Side-chain swaps in a nanobody against PTS sugar transporter subunit IIA

The target is subunit IIA of a phosphotransferase system (PTS) sugar transporter from Bacillota. The binding site spans helices and neighbouring loops, where methionines and other nonpolar residues lie beside acidic ones.

Target sequence: MIVVVMGHGGYAKGVKLNLEMIVGIPEFMHFIDLTKEDDLYSFKNKVDLLLQEFNEEEEVLFVCDLLGATPFRVAAEICVSHPGKYYTAAGLNAMALMEIGMTDNRGLSIEELANRAVETTRSAVAKFPE

Starting nanobody sequence: QVQLQESGGGLVQAGSSLRLACAATGSIRSILAMGWYRQAPGKQRGMVAIINSNGYTNYADSVKGRFTISRDNAKNTVYLQMNSLKPEDTATYYCHAGVILAGYKRLFLAEYWGQGTQVTVSS

Predicted structure:
Amino acid sequence: MIVVVMGHGGYAKGVKLNLEMIVGIPEFMHFIDLTKEDDLYSFKNKVDLLLQEFNEEEEVLFVCDLLGATPFRVAAEICVSHPGKYYTAAGLNAMALMEIGMTDNRGLSIEELANRAVETTRSAVAKFPE
Amino acid sequence: QVQLQESGGGLVQAGSSLRLACAATGSIRSILAMGWYRQAPGKQRGMVAIINSNGYTNYADSVKGRFTISRDNAKNTVYLQMNSLKPEDTATYYCHAGVILAGYKRLFLAEYWGQGTQVTVSS
Repeated sequence: MIVVVMGHGGYAKGVKLNLEMIVGIPEFMHFIDLTKEDDLYSFKNKVDLLLQEFNEEEEVLFVCDLLGATPFRVAAEICVSHPGKYYTAAGLNAMALMEIGMTDNRGLSIEELANRAVETTRSAVAKFPE
Repeated sequence: QVQLQESGGGLVQAGSSLRLACAATGSIRSILAMGWYRQAPGKQRGMVAIINSNGYTNYADSVKGRFTISRDNAKNTVYLQMNSLKPEDTATYYCHAGVILAGYKRLFLAEYWGQGTQVTVSS
């Protein structure tokens, strides 16, 4: 399975730096940012070129910064052409990303991984004081 | 509750091998990483070897090539194979685990330490 973190500006790079400090970067995690130099087509091309490096049987989870924004919409279009094999999520927090990077995911389908990441995010949000 | 059970320490001569084991038990949502730290008298506790549950490993420079950390996911157990032991390896070895726990309506990070096992390497 493959995980592709995507976002605006330096989002994906920032996630990469965060994970490097805490756990190191697993070989299955990849990071692509939509930069100021990108338009829709150049960004989609960066994503397509990365995906061409993987076996066609690979399952993919996209992790995007913002629900409904360009990285998410590009991911969603790709997922439509890979039913049951590709999923996309948005708005995951650092605990969910750390759990993806550090745990043994081999017993999970990509859909199960996505569901767990959403569950972890929802269960690891708080403020203080309440 | 989460407990770490260590085993495998002892007194050996330089050049010998030892194998440490550490098993995590209890109600755990996810184990993120397990490994060993060591502390000699008068020294700070320092990392020896860590293995993430995905298999990624990290070693202190002083043990690279001599120590190997491994994991049995089915048993939530990690092993430290310590070869070519030197007197400088003499220390108390502590198992450490970083985990995600489920509490009331929340998940949270926790870390646990074993009680320590003594490894003594004589010349």

Residues are numbered sequentially along each chain, without an antibody numbering scheme. The binder engages the site mainly through its three variable loops, CDR1, CDR2 and CDR3. Every structure and every effect on binding described here is computed, not measured.

1. The binder with I100P should bind the target far less avidly than the starting design, which remains the baseline, the best design so far. In CDR3, Ile100 rests against the target's Met95 and Glu99, and with proline there, no reliable binding pose emerges. Proline removes the branched side chain and restricts the backbone, so either poorer packing or a distorted loop could be responsible.

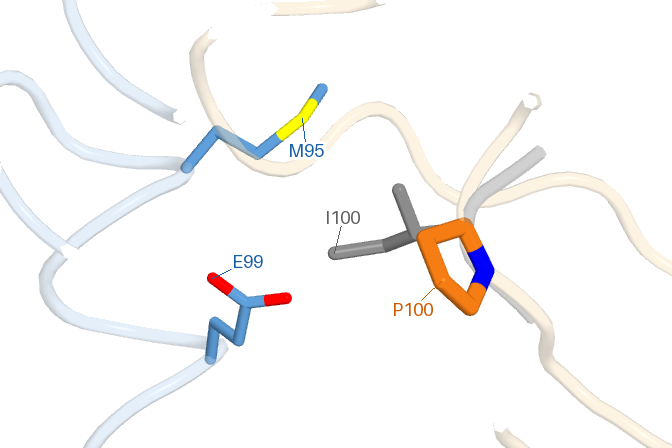
The I100P swap, overlaid on the earlier pose, with the old side chain gray, the new one orange and target Met95 and Glu99 blue. Only one of the repeated predictions is pictured each time, with dashes for its possible hydrogen bonds; the text follows the consensus of the predictions, so the two can differ.

2. The next trial evaluates S53G, which helps predicted binding. In CDR2, Ser53 makes a backbone-to-backbone hydrogen bond with target Met102 and leans on Thr103. Glycine gives up that packing but keeps the bond and adds another to the backbone of target Asp104. Having no side chain probably lets the loop fit more closely. S53G enters the baseline.

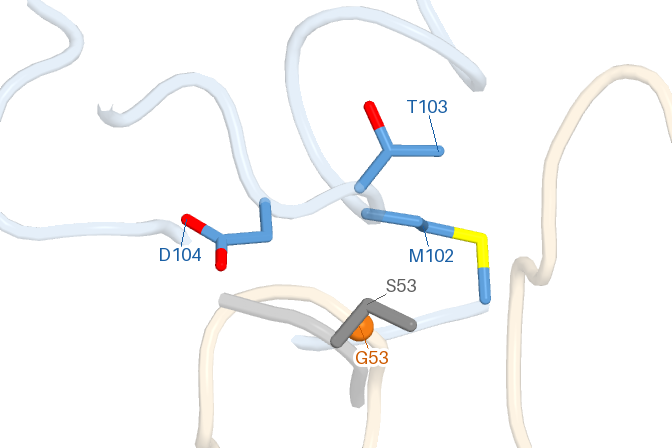
S53G beside target Met102, Thr103 and Asp104.

3. With G53S, L107P and L109A on the binder, predicted binding falls far below the baseline. In CDR3, Leu107 packs against target Thr120 and Ser123 and hydrogen-bonds to Ser123 backbone to backbone, while Leu109 covers target Met95 and Met98. The variant cannot be placed with confidence. Proline may disrupt the backbone pairing and alanine may leave a gap, but neither effect can be separated from the loss of Gly53.

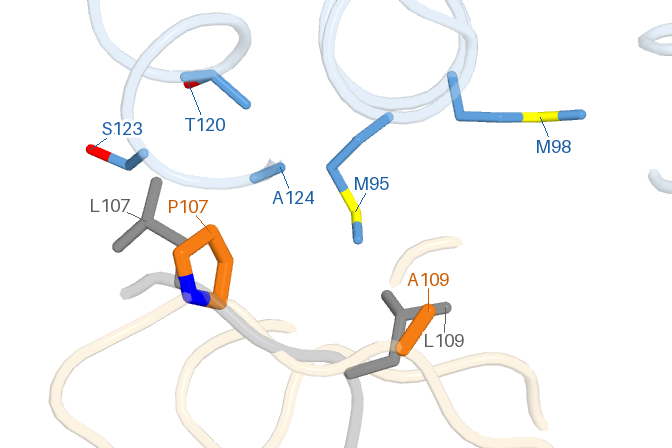
L107P and L109A with target Met95, Met98, Thr120 and Ser123.

4. The variant with G53L, R106L and L107M looks, by prediction, like a much worse binder than the baseline. Arg106 in CDR3 normally forms a salt bridge with target Glu130 and a hydrogen bond to the Val125 backbone. Leucine has no charge to offer there, and at position 53 it may crowd the target. With three swaps and no dependable pose, the cause stays unresolved.

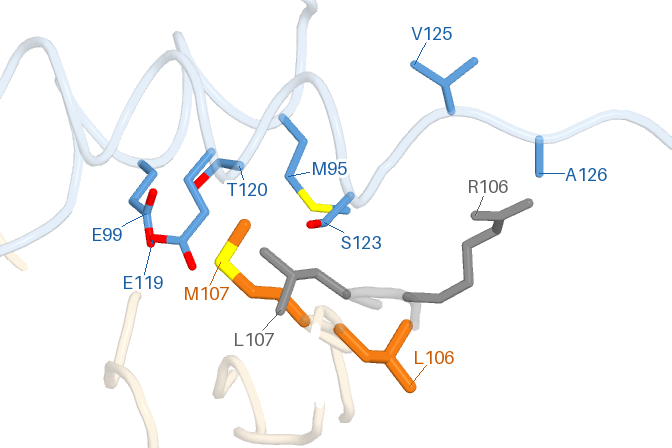
R106L and L107M overlaid on the earlier pose, near target Thr120, Ser123, Val125 and Ala126.

5. Within the binder, the combination G53S, I100R and L109A sharply decreases predicted affinity, and no trustworthy pose remains. Ile100 and Leu109 both touch target Met95, a nonpolar side chain that a charged arginine and a short alanine would probably cover poorly. Gly53 is also lost, so no single swap can be blamed.

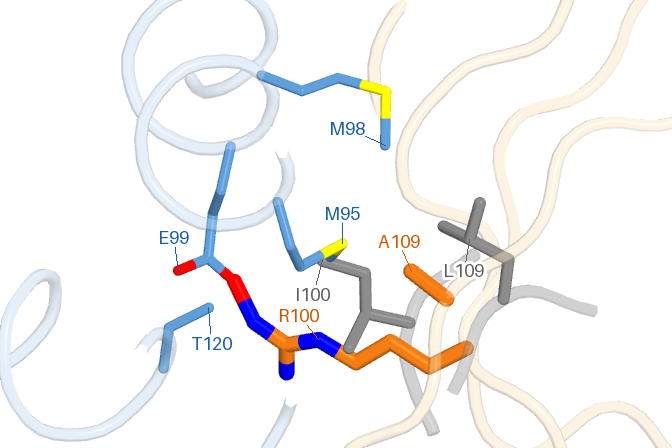
I100R and L109A facing target Met95, Met98 and Glu99.

6. The binder with L107Y should bind about as avidly as the baseline. Tyrosine preserves leucine's packing against target Thr120 and Ser123, keeps the backbone bond, and adds a hydrogen bond to Glu119. The binder's framework residue Asn73 also comes to rest against target Asp104. Position 107 appears to have room for a ring, but the extra contacts bring no clear benefit, and leucine stays.

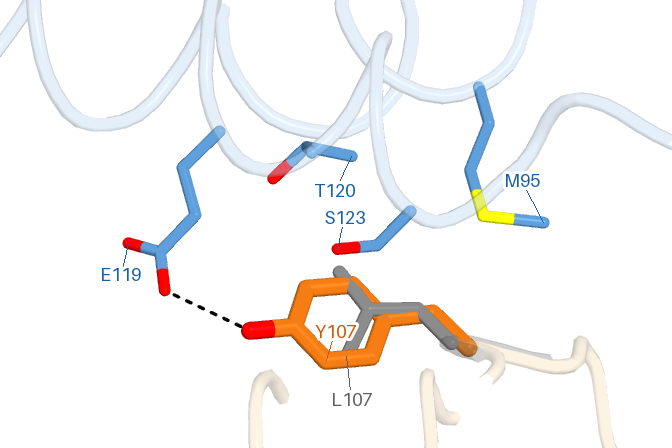
L107Y near target Glu119, Thr120 and Ser123.

7. Binding is next computed for Y56M, which neither helps nor hurts appreciably. Tyr56 in CDR2 touches target Pro26 and hydrogen-bonds to the Glu27 backbone. Methionine loses the bond but lies along Gly24, Ile25 and Pro26, and this broader packing plausibly compensates. The baseline keeps tyrosine.

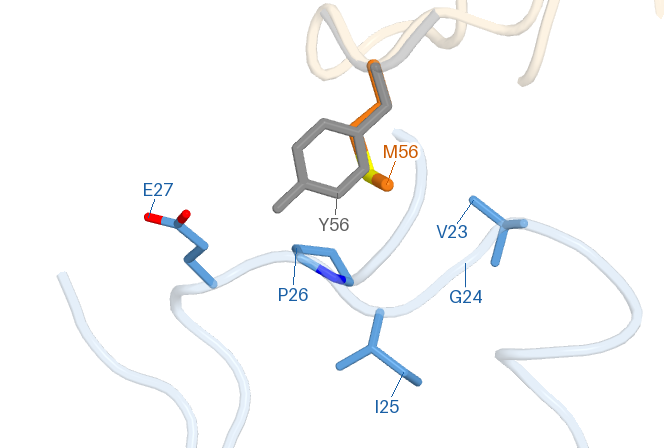
Y56M along the target stretch from Val23 to Glu27.

8. With L107T on the binder, predicted binding is down from the baseline. Threonine retains the backbone bond and packing with target Ser123, and even adds a hydrogen bond to it, but no longer packs against Thr120. Elsewhere, binder Asn54 loses its packing against target Met102. The new polar contact apparently cannot repay the lost coverage, and the swap is dropped.

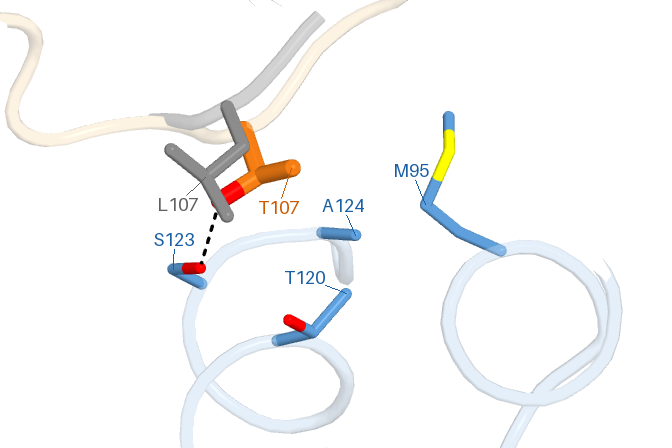
L107T beside target Thr120, Ser123 and Ala124.

9. The R106K variant looks, in the model, like neither a better nor a worse binder than the baseline. Lysine keeps the hydrogen bond to the backbone of target Val125 but loses the salt bridge with Glu130, suggesting that this bridge contributes little. Arginine is retained.

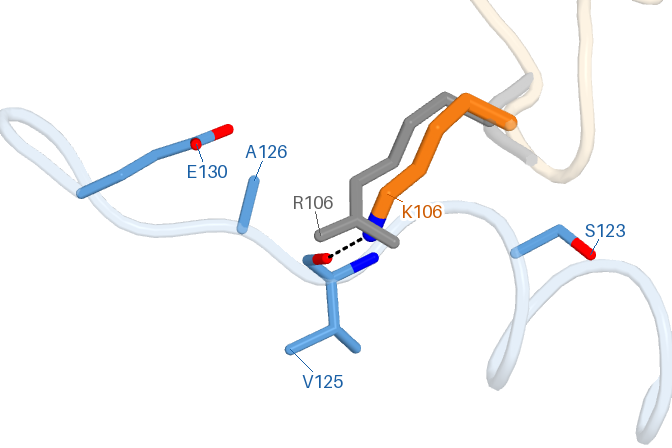
R106K with target Val125, Ala126 and Glu130.

10. Together, I100Q, L107H and F108L greatly decrease the binder's expected affinity, leaving its placement uncertain. Binder Phe108 only grazes target Met95, whereas Ile100 and Leu107 pack directly against the target's helices. Making those two more polar is a plausible cause, although the trial isolates none of the swaps.

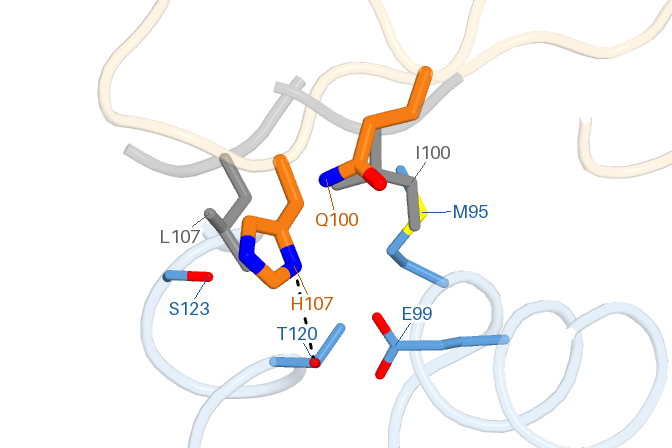
I100Q and L107H near target Met95, Glu99, Thr120 and Ser123.

11. The binder with N52S should bind more avidly than the baseline. Asn52 in CDR2 contacts target Val23, while serine touches both Val23 and Met102. Nearby, binder Asn54 gains packing against target Thr103 and binder Asn58 bonds to the backbone of target Ile22, although Gly53 loses its bond to target Asp104. The smaller residue seems to let the loop settle more favorably. N52S joins S53G in the baseline.

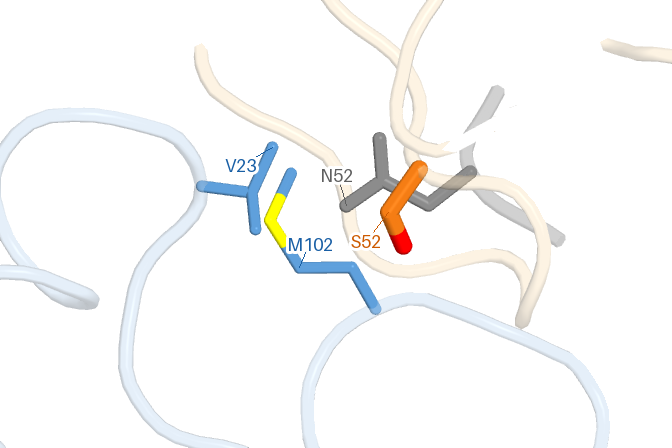
N52S with target Val23 and Met102.

12. The next trial evaluates L32P, S52N and G53R, which together hurt predicted binding severely. Leu32 in CDR1 ordinarily sits against target Met98 and Met102, and Ser52 and Gly53 also meet Met102. No convincing pose survives. Proline may deform CDR1, asparagine reverses the previous gain, and arginine may be too bulky at position 53, but their shares are unknown.

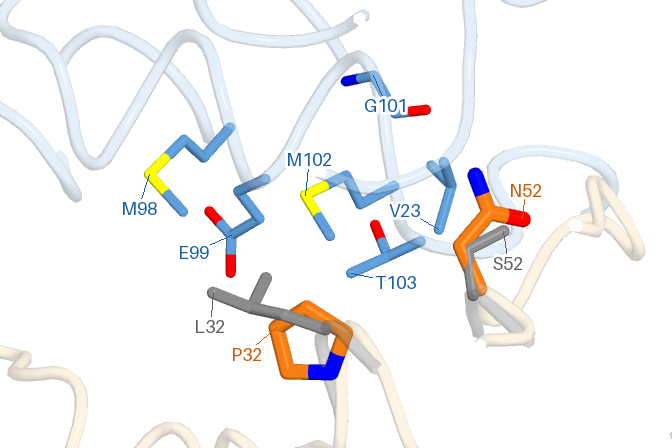
L32P and S52N overlaid on the earlier pose, beside target Val23, Met98 and Met102.

13. With Y56M on the binder, now alongside Ser52, predicted binding is essentially flat against the baseline. Tyrosine touches target Val23 and Pro26 and bonds to the Glu27 backbone, whereas methionine packs along Val23 through Pro26. Binder Asn58 also loses its bond to target Ile22. Packing again seems to offset lost hydrogen bonds, and the baseline is unchanged.

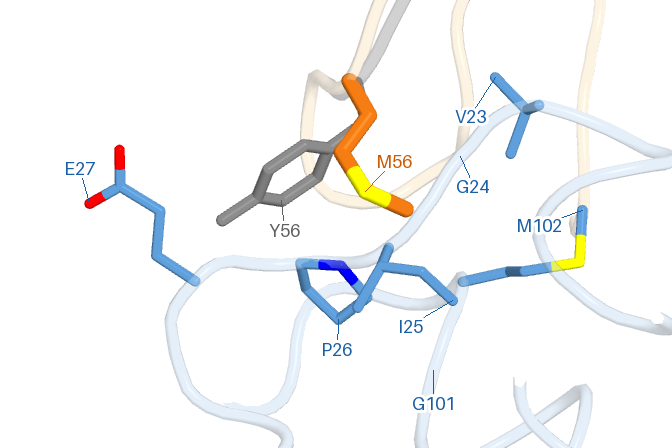
Y56M with target Val23 through Glu27, Gly101 and Met102.

14. The variant with I31Q, Y56M and N58I looks, by prediction, like a better binder than the baseline. Ile58 in CDR2 trades asparagine's bond to the target Ile22 backbone for packing against Val23, and Met56 again lines target Val23 through Pro26. Position 31 in CDR1 only brushes target Met102 and Thr103 with either residue, while binder Leu32 loses its packing against target Met98. Met56 and Ile58 may form a joint nonpolar patch, but Y56M alone is neutral and the other swaps are untested singly. All three enter the baseline.

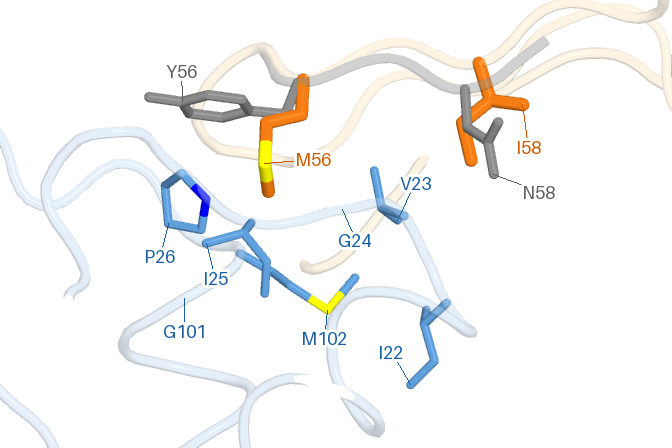
Y56M and N58I along target Ile22 through Pro26.

15. Within the binder, the L107G swap greatly decreases predicted affinity. Glycine removes the side chain that covers target Thr120 and Ser123, and its flexibility may loosen the backbone pairing with Ser123. This swap alone leaves no reliable pose, so leucine stays.

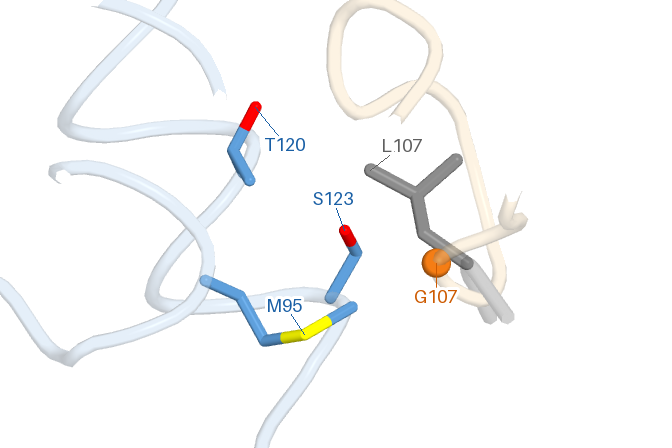
L107G near target Met95, Thr120 and Ser123.

The best design is that of trial 14, carrying I31Q, N52S, S53G, Y56M and N58I. It is predicted to bind far better than the start, and its interface is modelled with confidence.

Final nanobody sequence: QVQLQESGGGLVQAGSSLRLACAATGSIRSQLAMGWYRQAPGKQRGMVAIISGNGMTIYADSVKGRFTISRDNAKNTVYLQMNSLKPEDTATYYCHAGVILAGYKRLFLAEYWGQGTQVTVSS

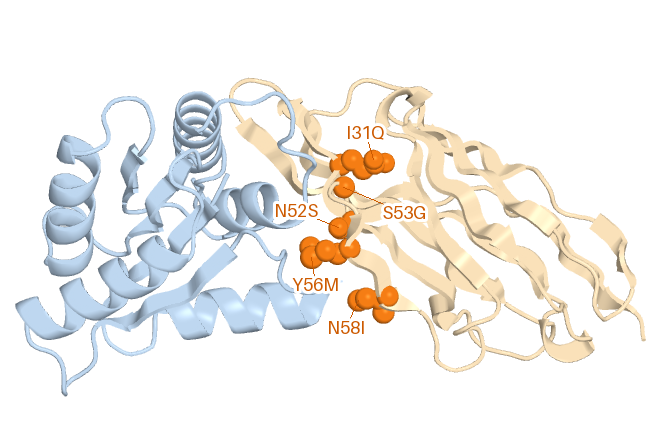
The whole final complex, with the target pale blue, the binder pale orange and the side chains that differ from the start as orange spheres.

Against this target, the predictions favor substantial hydrophobic side chains in CDR3: Ile100 on target Met95 and Glu99, and Leu107 on target Thr120 and Ser123. Tyrosine is tolerated at 107, as is lysine at 106. In CDR2 they favor small residues, Ser52 and Gly53, where the backbone of Gly53 and Asn54 pairs with target Met102. Nonpolar Met56 and Ile58 around target Val23 are favored as part of a set with Gln31.

The modelled interface also includes residues never swapped singly. Binder Arg29 forms salt bridges with target Glu99 and Glu119, binder Ser30 and Asn73 hydrogen-bond to target Glu99 and Asp104 respectively, and binder Leu32 rests on target Met102. The predictions disfavor proline at 100 and threonine or glycine at 107. Bulky residues at 53, polar ones at 100, alanine at 109 and proline at 32 or 107 are suspect only from combined swaps. Extra hydrogen bonds do not by themselves assure better predicted binding, especially when they come at the cost of packing.